# Interface variants of a minibinder against a polymerase beta nucleotidyltransferase domain-containing protein

The target was a polymerase beta nucleotidyltransferase domain-containing protein from Planctomycetota.

Target sequence: MRPYCYNMLTKDTILTQDYEKLMHLIGADIIFLFGSVLSDSFREDSDIDIGIYFESRRYDKNSVCDTIIDFFRTERIDVAFLNEASPLLLYQVIKKGNPMAYKNYTALVEFRLRCLKQYWETKKFRKMKEYLLKKSLERIG

Starting binder sequence: QKLRPLTGAEIIETIRPQLGKKVIAEFEKQLDDDTPYDVNSPFDVFIAVMEALEAEDPNVFDEEDDDDAGKNSPEAIMEAYRQAVKVMAQ

Here is the predicted structure of the unmutated complex.
Amino acid sequence: MRPYCYNMLTKDTILTQDYEKLMHLIGADIIFLFGSVLSDSFREDSDIDIGIYFESRRYDKNSVCDTIIDFFRTERIDVAFLNEASPLLLYQVIKKGNPMAYKNYTALVEFRLRCLKQYWETKKFRKMKEYLLKKSLERIG
Amino acid sequence: QKLRPLTGAEIIETIRPQLGKKVIAEFEKQLDDDTPYDVNSPFDVFIAVMEALEAEDPNVFDEEDDDDAGKNSPEAIMEAYRQAVKVMAQ
């Protein structure tokens, strides 16, 4: 059996992979690429940022990661499990990421809108906390 | 006959009735510059509109009572977007 060939992955090679096949292999419902792979700053030794969403919420992180490493033939993979991601990370993924595969367009649309609502709802609470802190400091001063 | 994907231009025209004049002007100003989004991407256009909305009123996403507010309702804009792209999913 030939060993896997270690290659420096190009941006074009990464962007043209069969993400529909990957989605099936890991049981995901949505796959995003995000981060430097989508920018002019990407180098062949850069990490590949990949975001993955599971509607069932049933997945084995180790098995998923192993499958992705085998699929790209590199360990330079940063996997974000979007089911557990922070609202800020989710917003960055939907705003600056590319959806590479999804089970259907409705699922993608509803996921994006849910992430957007969560982001703005969290910002409202952050603004409220800042206001209450300011009021507390004025009481002291 | 199959339904085709809407363009970004078609999305903006669908949600335009929900937008105040200043938000429209801010969005159109961003179109005149090099933009970081794909004008043929319905979602990229939608995000740009939502960011223009926030730029004009940073408190626009704060929840208020359930009144018949005029322009710039984030909920109405999101619903208009959802309905417009729902045709693409059928």
């Amino acid at each position: 059996m030939r060993p896997y060939c270690y290659n420096m992955l190009t941006k074009d090679t990464i962007l043209t992979q069969d993400y529909e096949k990957l989605m099936h292999l890991i049981g995901a419902d949505i796959i995003f690429l995000f981060g430097s792979v989508l920018s002019d700053s990407f180098r062949e030794d850069s990490d590949i940022d990949i975001g993955i969403y599971f509607e069932s919420r049933r997945y084995d992180k180790n098995s998923v990661c192993d499958t992705i490493i085998d699929f790209f033939r590199t360990e330079r993979i940063d996997v974000a499990f979007l089911n557990e991601a922070s609202p800020l990370l989710l917003y960055q993924v939907i705003k600056k990421g590319n959806p590479m595969a999804y089970k259907n367009y409705t699922a993608l649309v509803e996921f994006r809108l849910r992430c957007l609502k969560q982001y703005w709802e969290t910002k409202k609470f952050r603004k409220m906390k800042e206001y209450l802190l300011k009021k507390s400091l004025e009481r002291i001063g | 006959q199959k339904l085709r994907p809407l363009t970004g231009a078609e999305i903006i025209e669908t949600i335009r009735p929900q937008l105040g004049k200043k938000v429209i002007a801010e969005f159109e100003k961003q179109l005149d510059d090099d933009t970081p989004y794909d004008v043929n991407s319905p979602f990229d256009v939608f995000i740009a509109v939502m960011e223009a909305l926030e730029a004009e009123d940073p408190n626009v996403f704060d929840e208020e009572d359930d009144d018949d507010a005029g322009k710039n309702s984030p909920e109405a804009i999101m619903e208009a977007y959802r309905q417009a792209v729902k045709v693409m999913a059928q």

All structures and binding outcomes described here were computed, and none was measured in an assay.

## Binder helices 3 and 4 and their connecting loop

Changing binder methionine 50 to valine and methionine 88 to leucine was evaluated against the starting baseline, and the prediction was strongly unfavorable. Val50 in helix 3 still lay against target Trp120, but Leu88 in helix 4 lost methionine's contact with target Tyr105, and the binder shifted. The shorter, branched side chains may have lacked the necessary reach, although their effects were not separated.

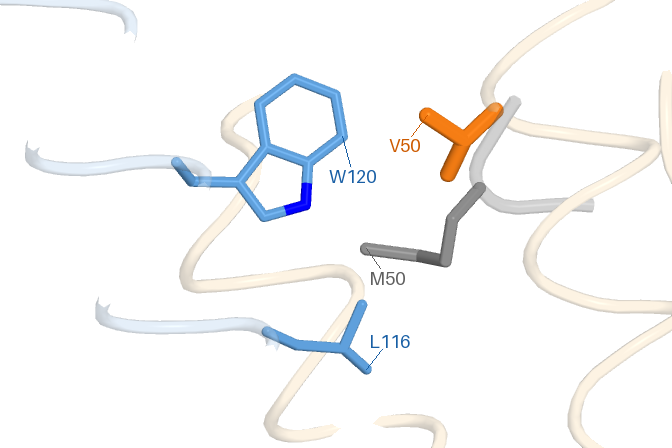
Binder methionine 50 to valine, with the old side chain in gray, the new one in orange, and target Leu116 and Trp120 in blue. Throughout, dashed lines are the polar contacts of just the one model drawn; the description keeps to bonds found in a majority of the models.

Introduced into the binder, glutamate 51 to asparagine and tyrosine 81 to phenylalanine lowered the predicted affinity. Glu51 in helix 3 had formed a salt bridge with target Lys95, which the shorter, neutral asparagine only grazed. Phe81 in helix 4 kept the contact with target Leu113 and added target Val109, so the lost salt bridge seemed the likelier cause.

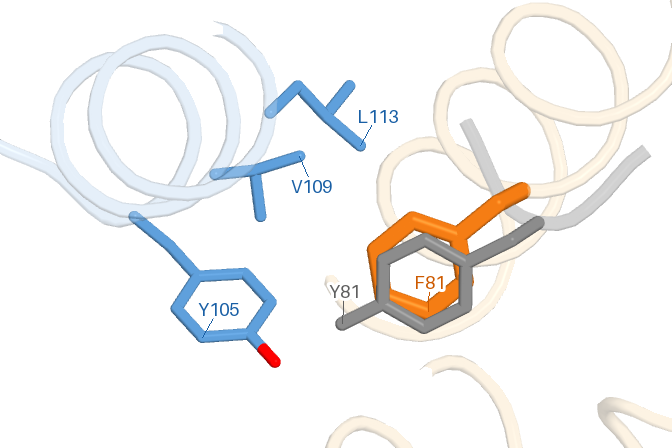
Binder tyrosine 81 to phenylalanine, beside target Tyr105, Val109 and Leu113.

Computed scoring placed the design with phenylalanine 61 to valine and tyrosine 81 to methionine below the baseline. Phe61, in the binder's connecting loop, had rested on target Trp120, whereas valine made no lasting contact. Met81 only brushed target Leu113, where tyrosine had packed, and polar links to target Lys123 and Lys127 were lost. The aromatic rings probably offered surface that their replacements could not match.

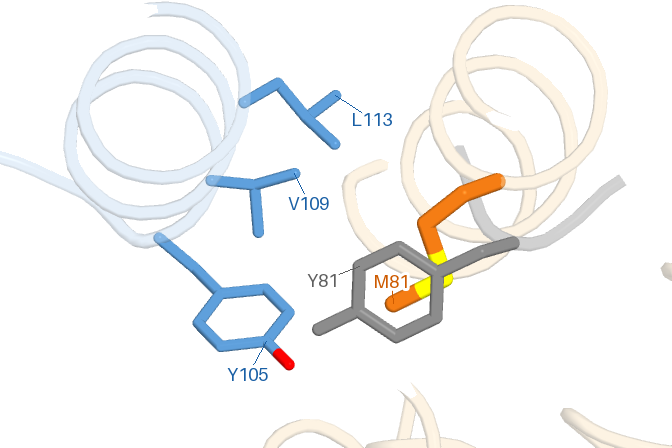
Binder tyrosine 81 to methionine, beside target Tyr105, Val109 and Leu113.

When glutamate 54 to aspartate and glutamate 63 to glutamine were evaluated, the predicted effect was neutral, and the baseline was kept. Binder Asp54 preserved the salt bridge from helix 3 to target Lys123 and also met target Trp120. In the loop, Gln63 gave up the bridge to target Lys124, suggesting that this pair contributed little or that its loss was offset.

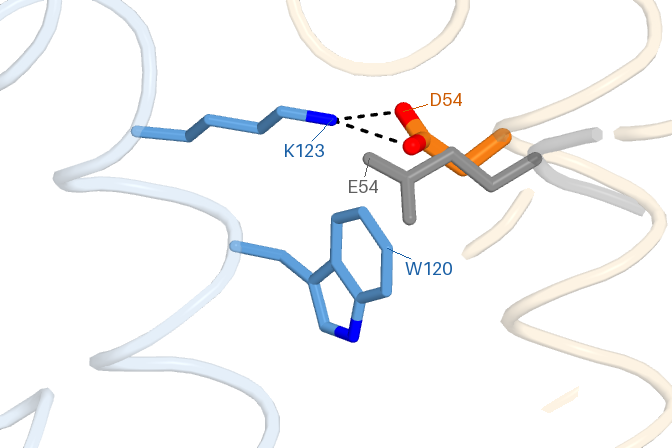
Binder glutamate 54 to aspartate, with target Trp120 and Lys123.

Together, phenylalanine 46 to valine and valine 85 to aspartate severely compromised the modelled affinity. Binder Phe46 in helix 3 had covered target Leu113 and Leu116, and Val85 in helix 4 had met target Val109. The variant could not be placed reliably, plausibly because it removed a large ring and brought a charge to a nonpolar surface.

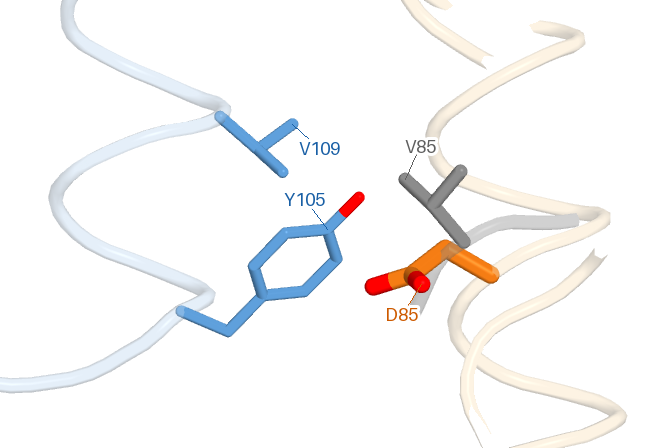
Binder valine 85 to aspartate, overlaid on the baseline pose near target Tyr105 and Val109.

## The face opposite target Leu113, Leu116 and Trp120

Scoring of valine 39 to methionine with methionine 50 to phenylalanine put predicted binding above the baseline. Binder loop position 39 made no stable contact before or after. Where Met50 had packed only against target Trp120, Phe50 also reached target Leu116, and binder Leu53 and Glu54 joined the packing on that tryptophan. The broad ring probably filled this hydrophobic patch more fully. Both changes were carried forward.

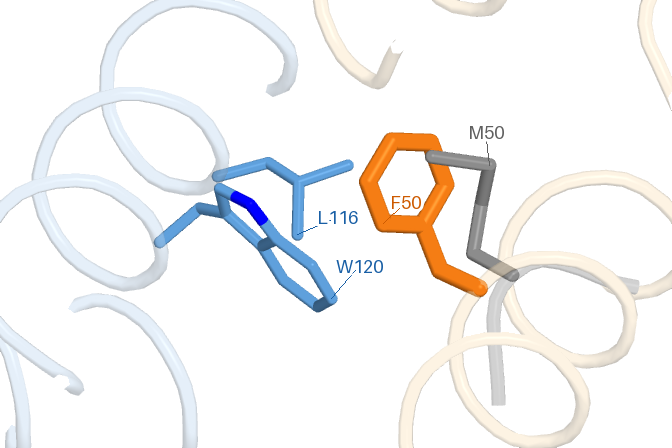
Binder methionine 50 to phenylalanine, with target Leu116 and Trp120.

Glutamate 51 to isoleucine and methionine 78 to alanine were evaluated on this new baseline, and the computed verdict was strongly unfavorable. No dependable binding geometry emerged. Isoleucine could not replace the salt bridge to target Lys95, and alanine was presumably too small to span target Leu113, Leu116 and Lys117 as Met78 had done from binder helix 4.

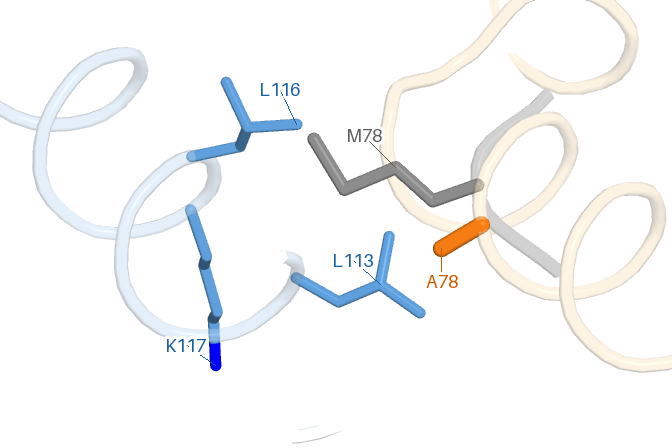
Binder methionine 78 to alanine, with target Leu113, Leu116 and Lys117.

Introduced alone into helix 4, alanine 84 to valine improved the predicted affinity. Neither side chain touched the target consistently, so direct contact did not explain the gain. The binder shifted, bringing its Leu3 onto target Tyr105 and its Pro58 backbone and Asp62 to target Lys127, while its Phe46 and Leu53 lost their packing on the target. The extra bulk may have acted by adjusting the binder's internal packing. Val84 joined the baseline.

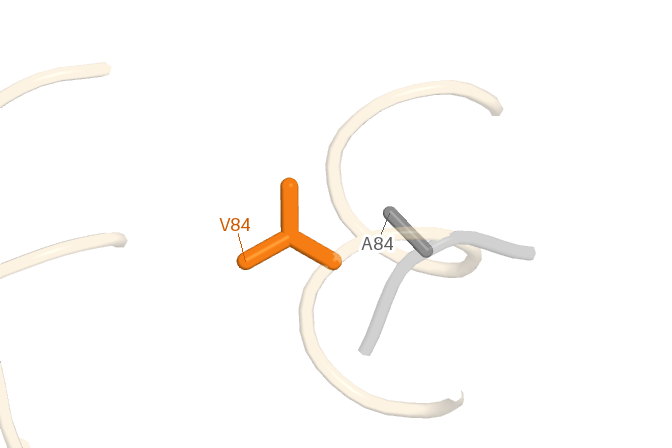
Binder alanine 84 to valine, with no target residue near enough to be drawn.

The calculation placed tyrosine 81 to phenylalanine with arginine 82 to asparagine far below the baseline. In binder helix 4, Tyr81 had lain against target Val109 and Leu113, while Arg82 had paired with target Glu110 and leaned on the same leucine. The variant's placement was uncertain. Losing arginine's charge and length was a plausible cause, although a role for the tyrosine hydroxyl could not be excluded.

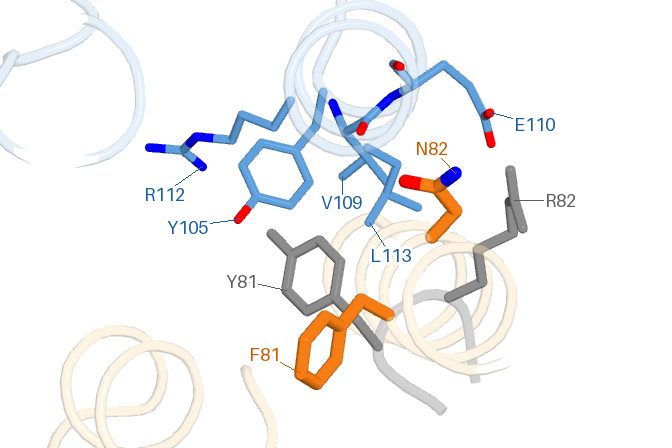
Binder tyrosine 81 to phenylalanine and arginine 82 to asparagine, overlaid on the baseline pose near target Val109, Glu110 and Leu113.

Reverting phenylalanine 50 to methionine was evaluated by itself, and the prediction was strongly unfavorable. Met50 kept target Trp120 but lost target Leu116, and in the shifted complex binder Met78 also left that leucine. This design isolated position 50 and supported the inference that a rigid ring spanning both target residues suited the site better than a flexible chain.

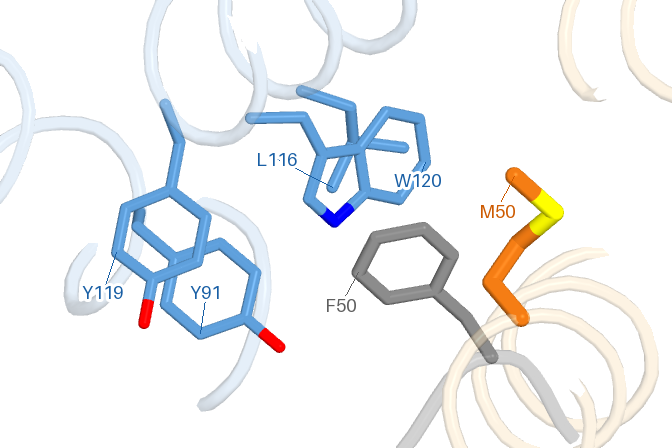
Binder phenylalanine 50 to methionine, with target Tyr91, Leu116, Tyr119 and Trp120.

## Helix 3 and the surface around target Tyr91 and Lys95

With glutamine 1 to methionine and phenylalanine 43 to asparagine, the expected affinity fell sharply. The binder's first residue lost only glancing contact with target Tyr105 and Thr106. In helix 3, Phe43 had packed against target Ile94 and Arg112. Asn43 still lay against the arginine and formed hydrogen bonds to it and to the isoleucine backbone, but these apparently did not repay the loss of the ring's nonpolar surface.

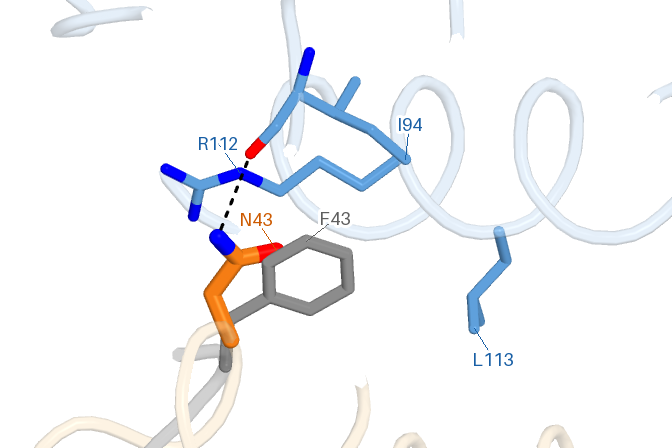
Binder phenylalanine 43 to asparagine, with target Ile94, Arg112 and Leu113.

Scoring of phenylalanine 50 to aspartate with tyrosine 81 to arginine left predicted binding far below the baseline. The model found no convincing arrangement for the complex. The binder rings had covered target Leu116 and Trp120, and target Val109 and Leu113, respectively. Charged replacements would probably be costly to strip of water against such hydrophobic partners.

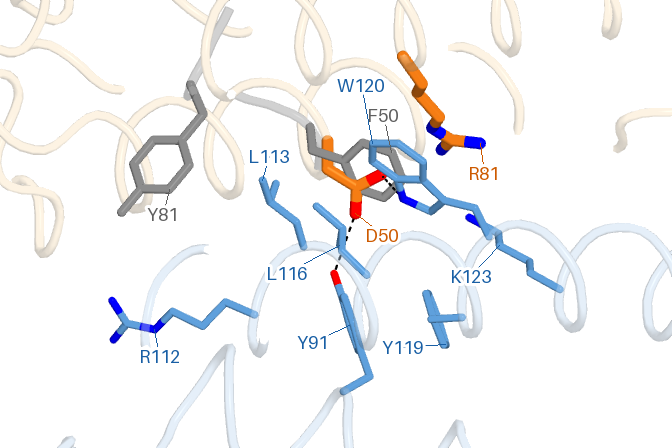
Binder phenylalanine 50 to aspartate and tyrosine 81 to arginine, near target Arg112, Leu113, Leu116 and Trp120.

Isoleucine 47 to leucine was evaluated together with phenylalanine 50 to methionine, and the computed effect was unfavorable. Binder Leu47 retained isoleucine's contacts with target Lys95 and Leu116, while Met50 again lost target Leu116 and the pose moved. The decline was milder than with Met50 alone, suggesting that leucine was tolerated and may have softened the loss.

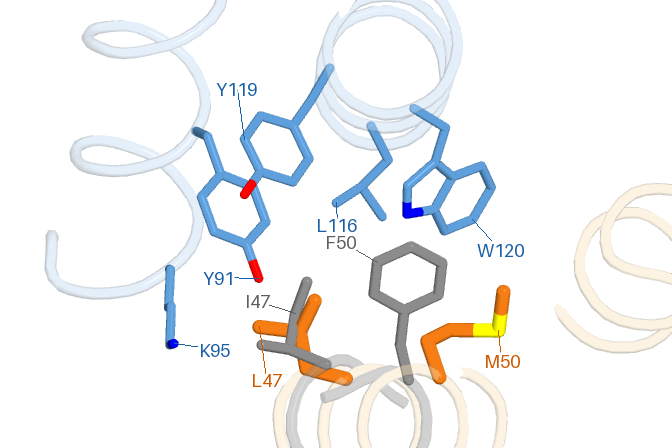
Binder isoleucine 47 to leucine and phenylalanine 50 to methionine, near target Lys95, Leu116 and Trp120.

On its own, isoleucine 47 to glutamate gave a greatly reduced predicted affinity. Glu47 exchanged packing on target Lys95 and Leu116 for a salt bridge to that lysine, plus packing and a hydrogen bond with target Tyr91. The binder shifted, and its Glu51 lost its own bonds to the same lysine and tyrosine. The new carboxylate thus appeared to displace an existing one while sacrificing hydrophobic contact.

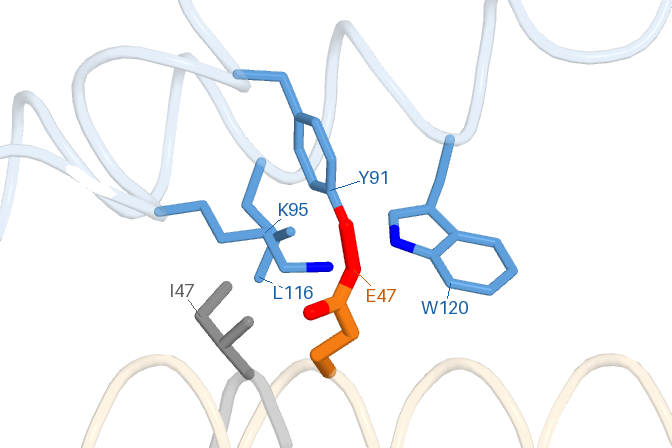
Binder isoleucine 47 to glutamate, with target Tyr91, Lys95, Leu116 and Trp120.

The design with glutamine 1 to lysine and glutamate 51 to aspartate was computed to rank far below the baseline. Binder Lys1 made no persistent contact. Asp51 kept the salt bridge to target Lys95 but lacked glutamate's packing on it and the hydrogen bond to target Tyr91. The binder also moved and lost its loop contacts with target Lys127. Length as well as charge therefore seemed to matter at position 51, though this change was not tested alone.

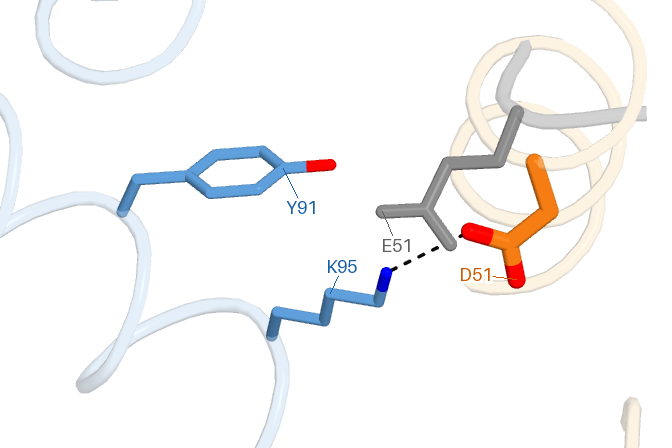
Binder glutamate 51 to aspartate, with target Tyr91 and Lys95.

## The flanking loops and the central patch

Methionine 39 to isoleucine was evaluated for its effect on binding, and the prediction was neutral. Binder Met39 had only skimmed target Tyr102 and Tyr105, whereas Ile39 packed against target Leu108 and made a backbone hydrogen bond to target Arg112. The added loop contacts brought no evident benefit, and Met39 was retained.

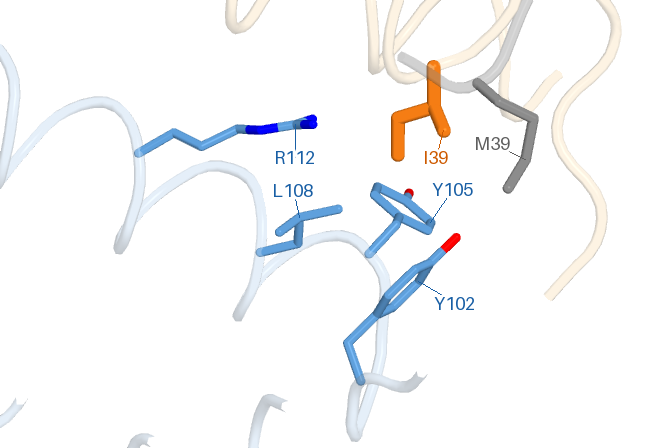
Binder methionine 39 to isoleucine, with target Tyr102, Tyr105, Leu108 and Arg112.

Introducing phenylalanine 61 to asparagine and proline 74 to glutamine severely weakened the modelled affinity. Both original binder residues had rested on target Trp120. Gln74 in helix 4 still did, but Asn61 did not, and the shifted binder lost links to target Lys123 and Lys127. As with valine earlier, removing the ring at position 61 may have loosened the loop, and losing proline's rigidity could have contributed.

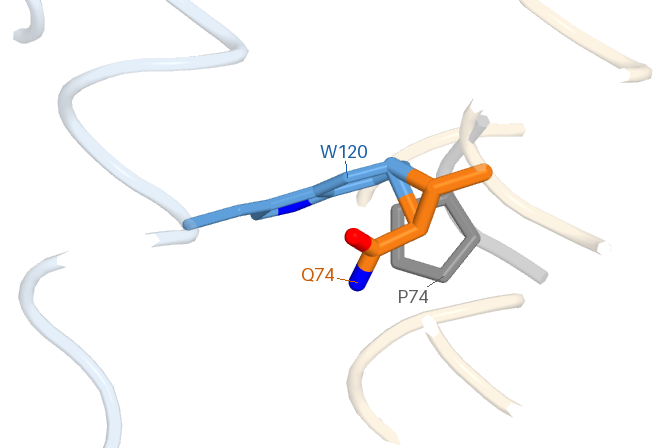
Binder proline 74 to glutamine, beside target Trp120.

Scoring of phenylalanine 43 to valine with phenylalanine 50 to leucine put expected binding far below the baseline. Binder Val43 kept target Arg112 but no longer reached target Ile94. Leu50 still touched target Leu116 and Trp120, though perhaps less extensively than the ring had. Either reduction in size could have caused the decline.

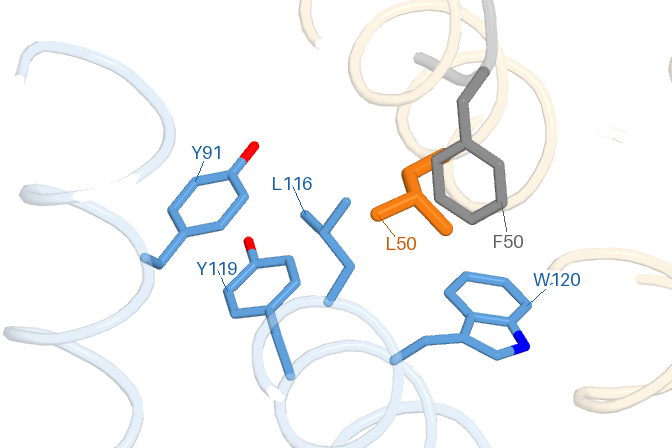
Binder phenylalanine 50 to leucine, with target Tyr91, Leu116, Tyr119 and Trp120.

## The whole interface

The best design combined valine 39 to methionine, methionine 50 to phenylalanine and alanine 84 to valine. It was predicted to bind far better than the starting binder, and its interface was modelled with confidence.

Final binder sequence: QKLRPLTGAEIIETIRPQLGKKVIAEFEKQLDDDTPYDMNSPFDVFIAVFEALEAEDPNVFDEEDDDDAGKNSPEAIMEAYRQVVKVMAQ

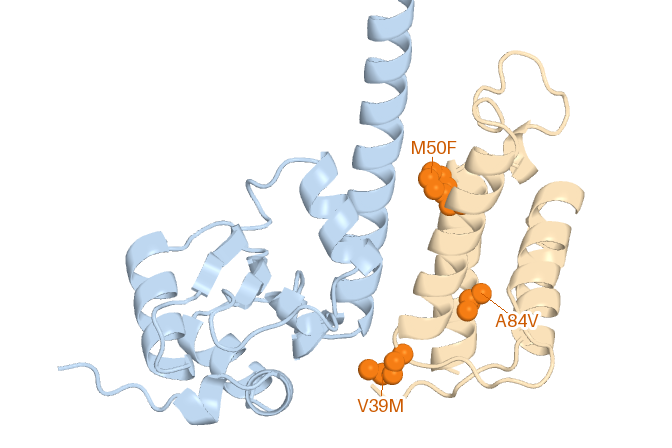
The final complex, with the target in pale blue, the binder in pale orange, and the side chains that differ from the start as orange spheres.

The predictions favored broad hydrophobic coverage of the target helix bearing Val109, Leu113, Leu116 and Trp120. In binder helix 3, this meant phenylalanine at position 50, a branched nonpolar residue at 47, and phenylalanine at 43 against neighboring target Ile94 and Arg112. Binder Phe61, Met78, Tyr81 and Val85 extended the nonpolar surface, although the evidence for each came from paired changes. Valine was preferred to alanine at binder position 84 despite making no stable target contact.

Around this core, the favored designs paired binder Glu51 with target Lys95 and Tyr91, binder Arg82 with target Glu110, and an acidic residue at binder position 54 with target Lys123. Binder positions 39 and 63 appeared more permissive. The predictions argued against shrinking the aromatic side chains, shortening Glu51, or placing charged or polar groups on the hydrophobic face, even where they formed new hydrogen bonds or salt bridges.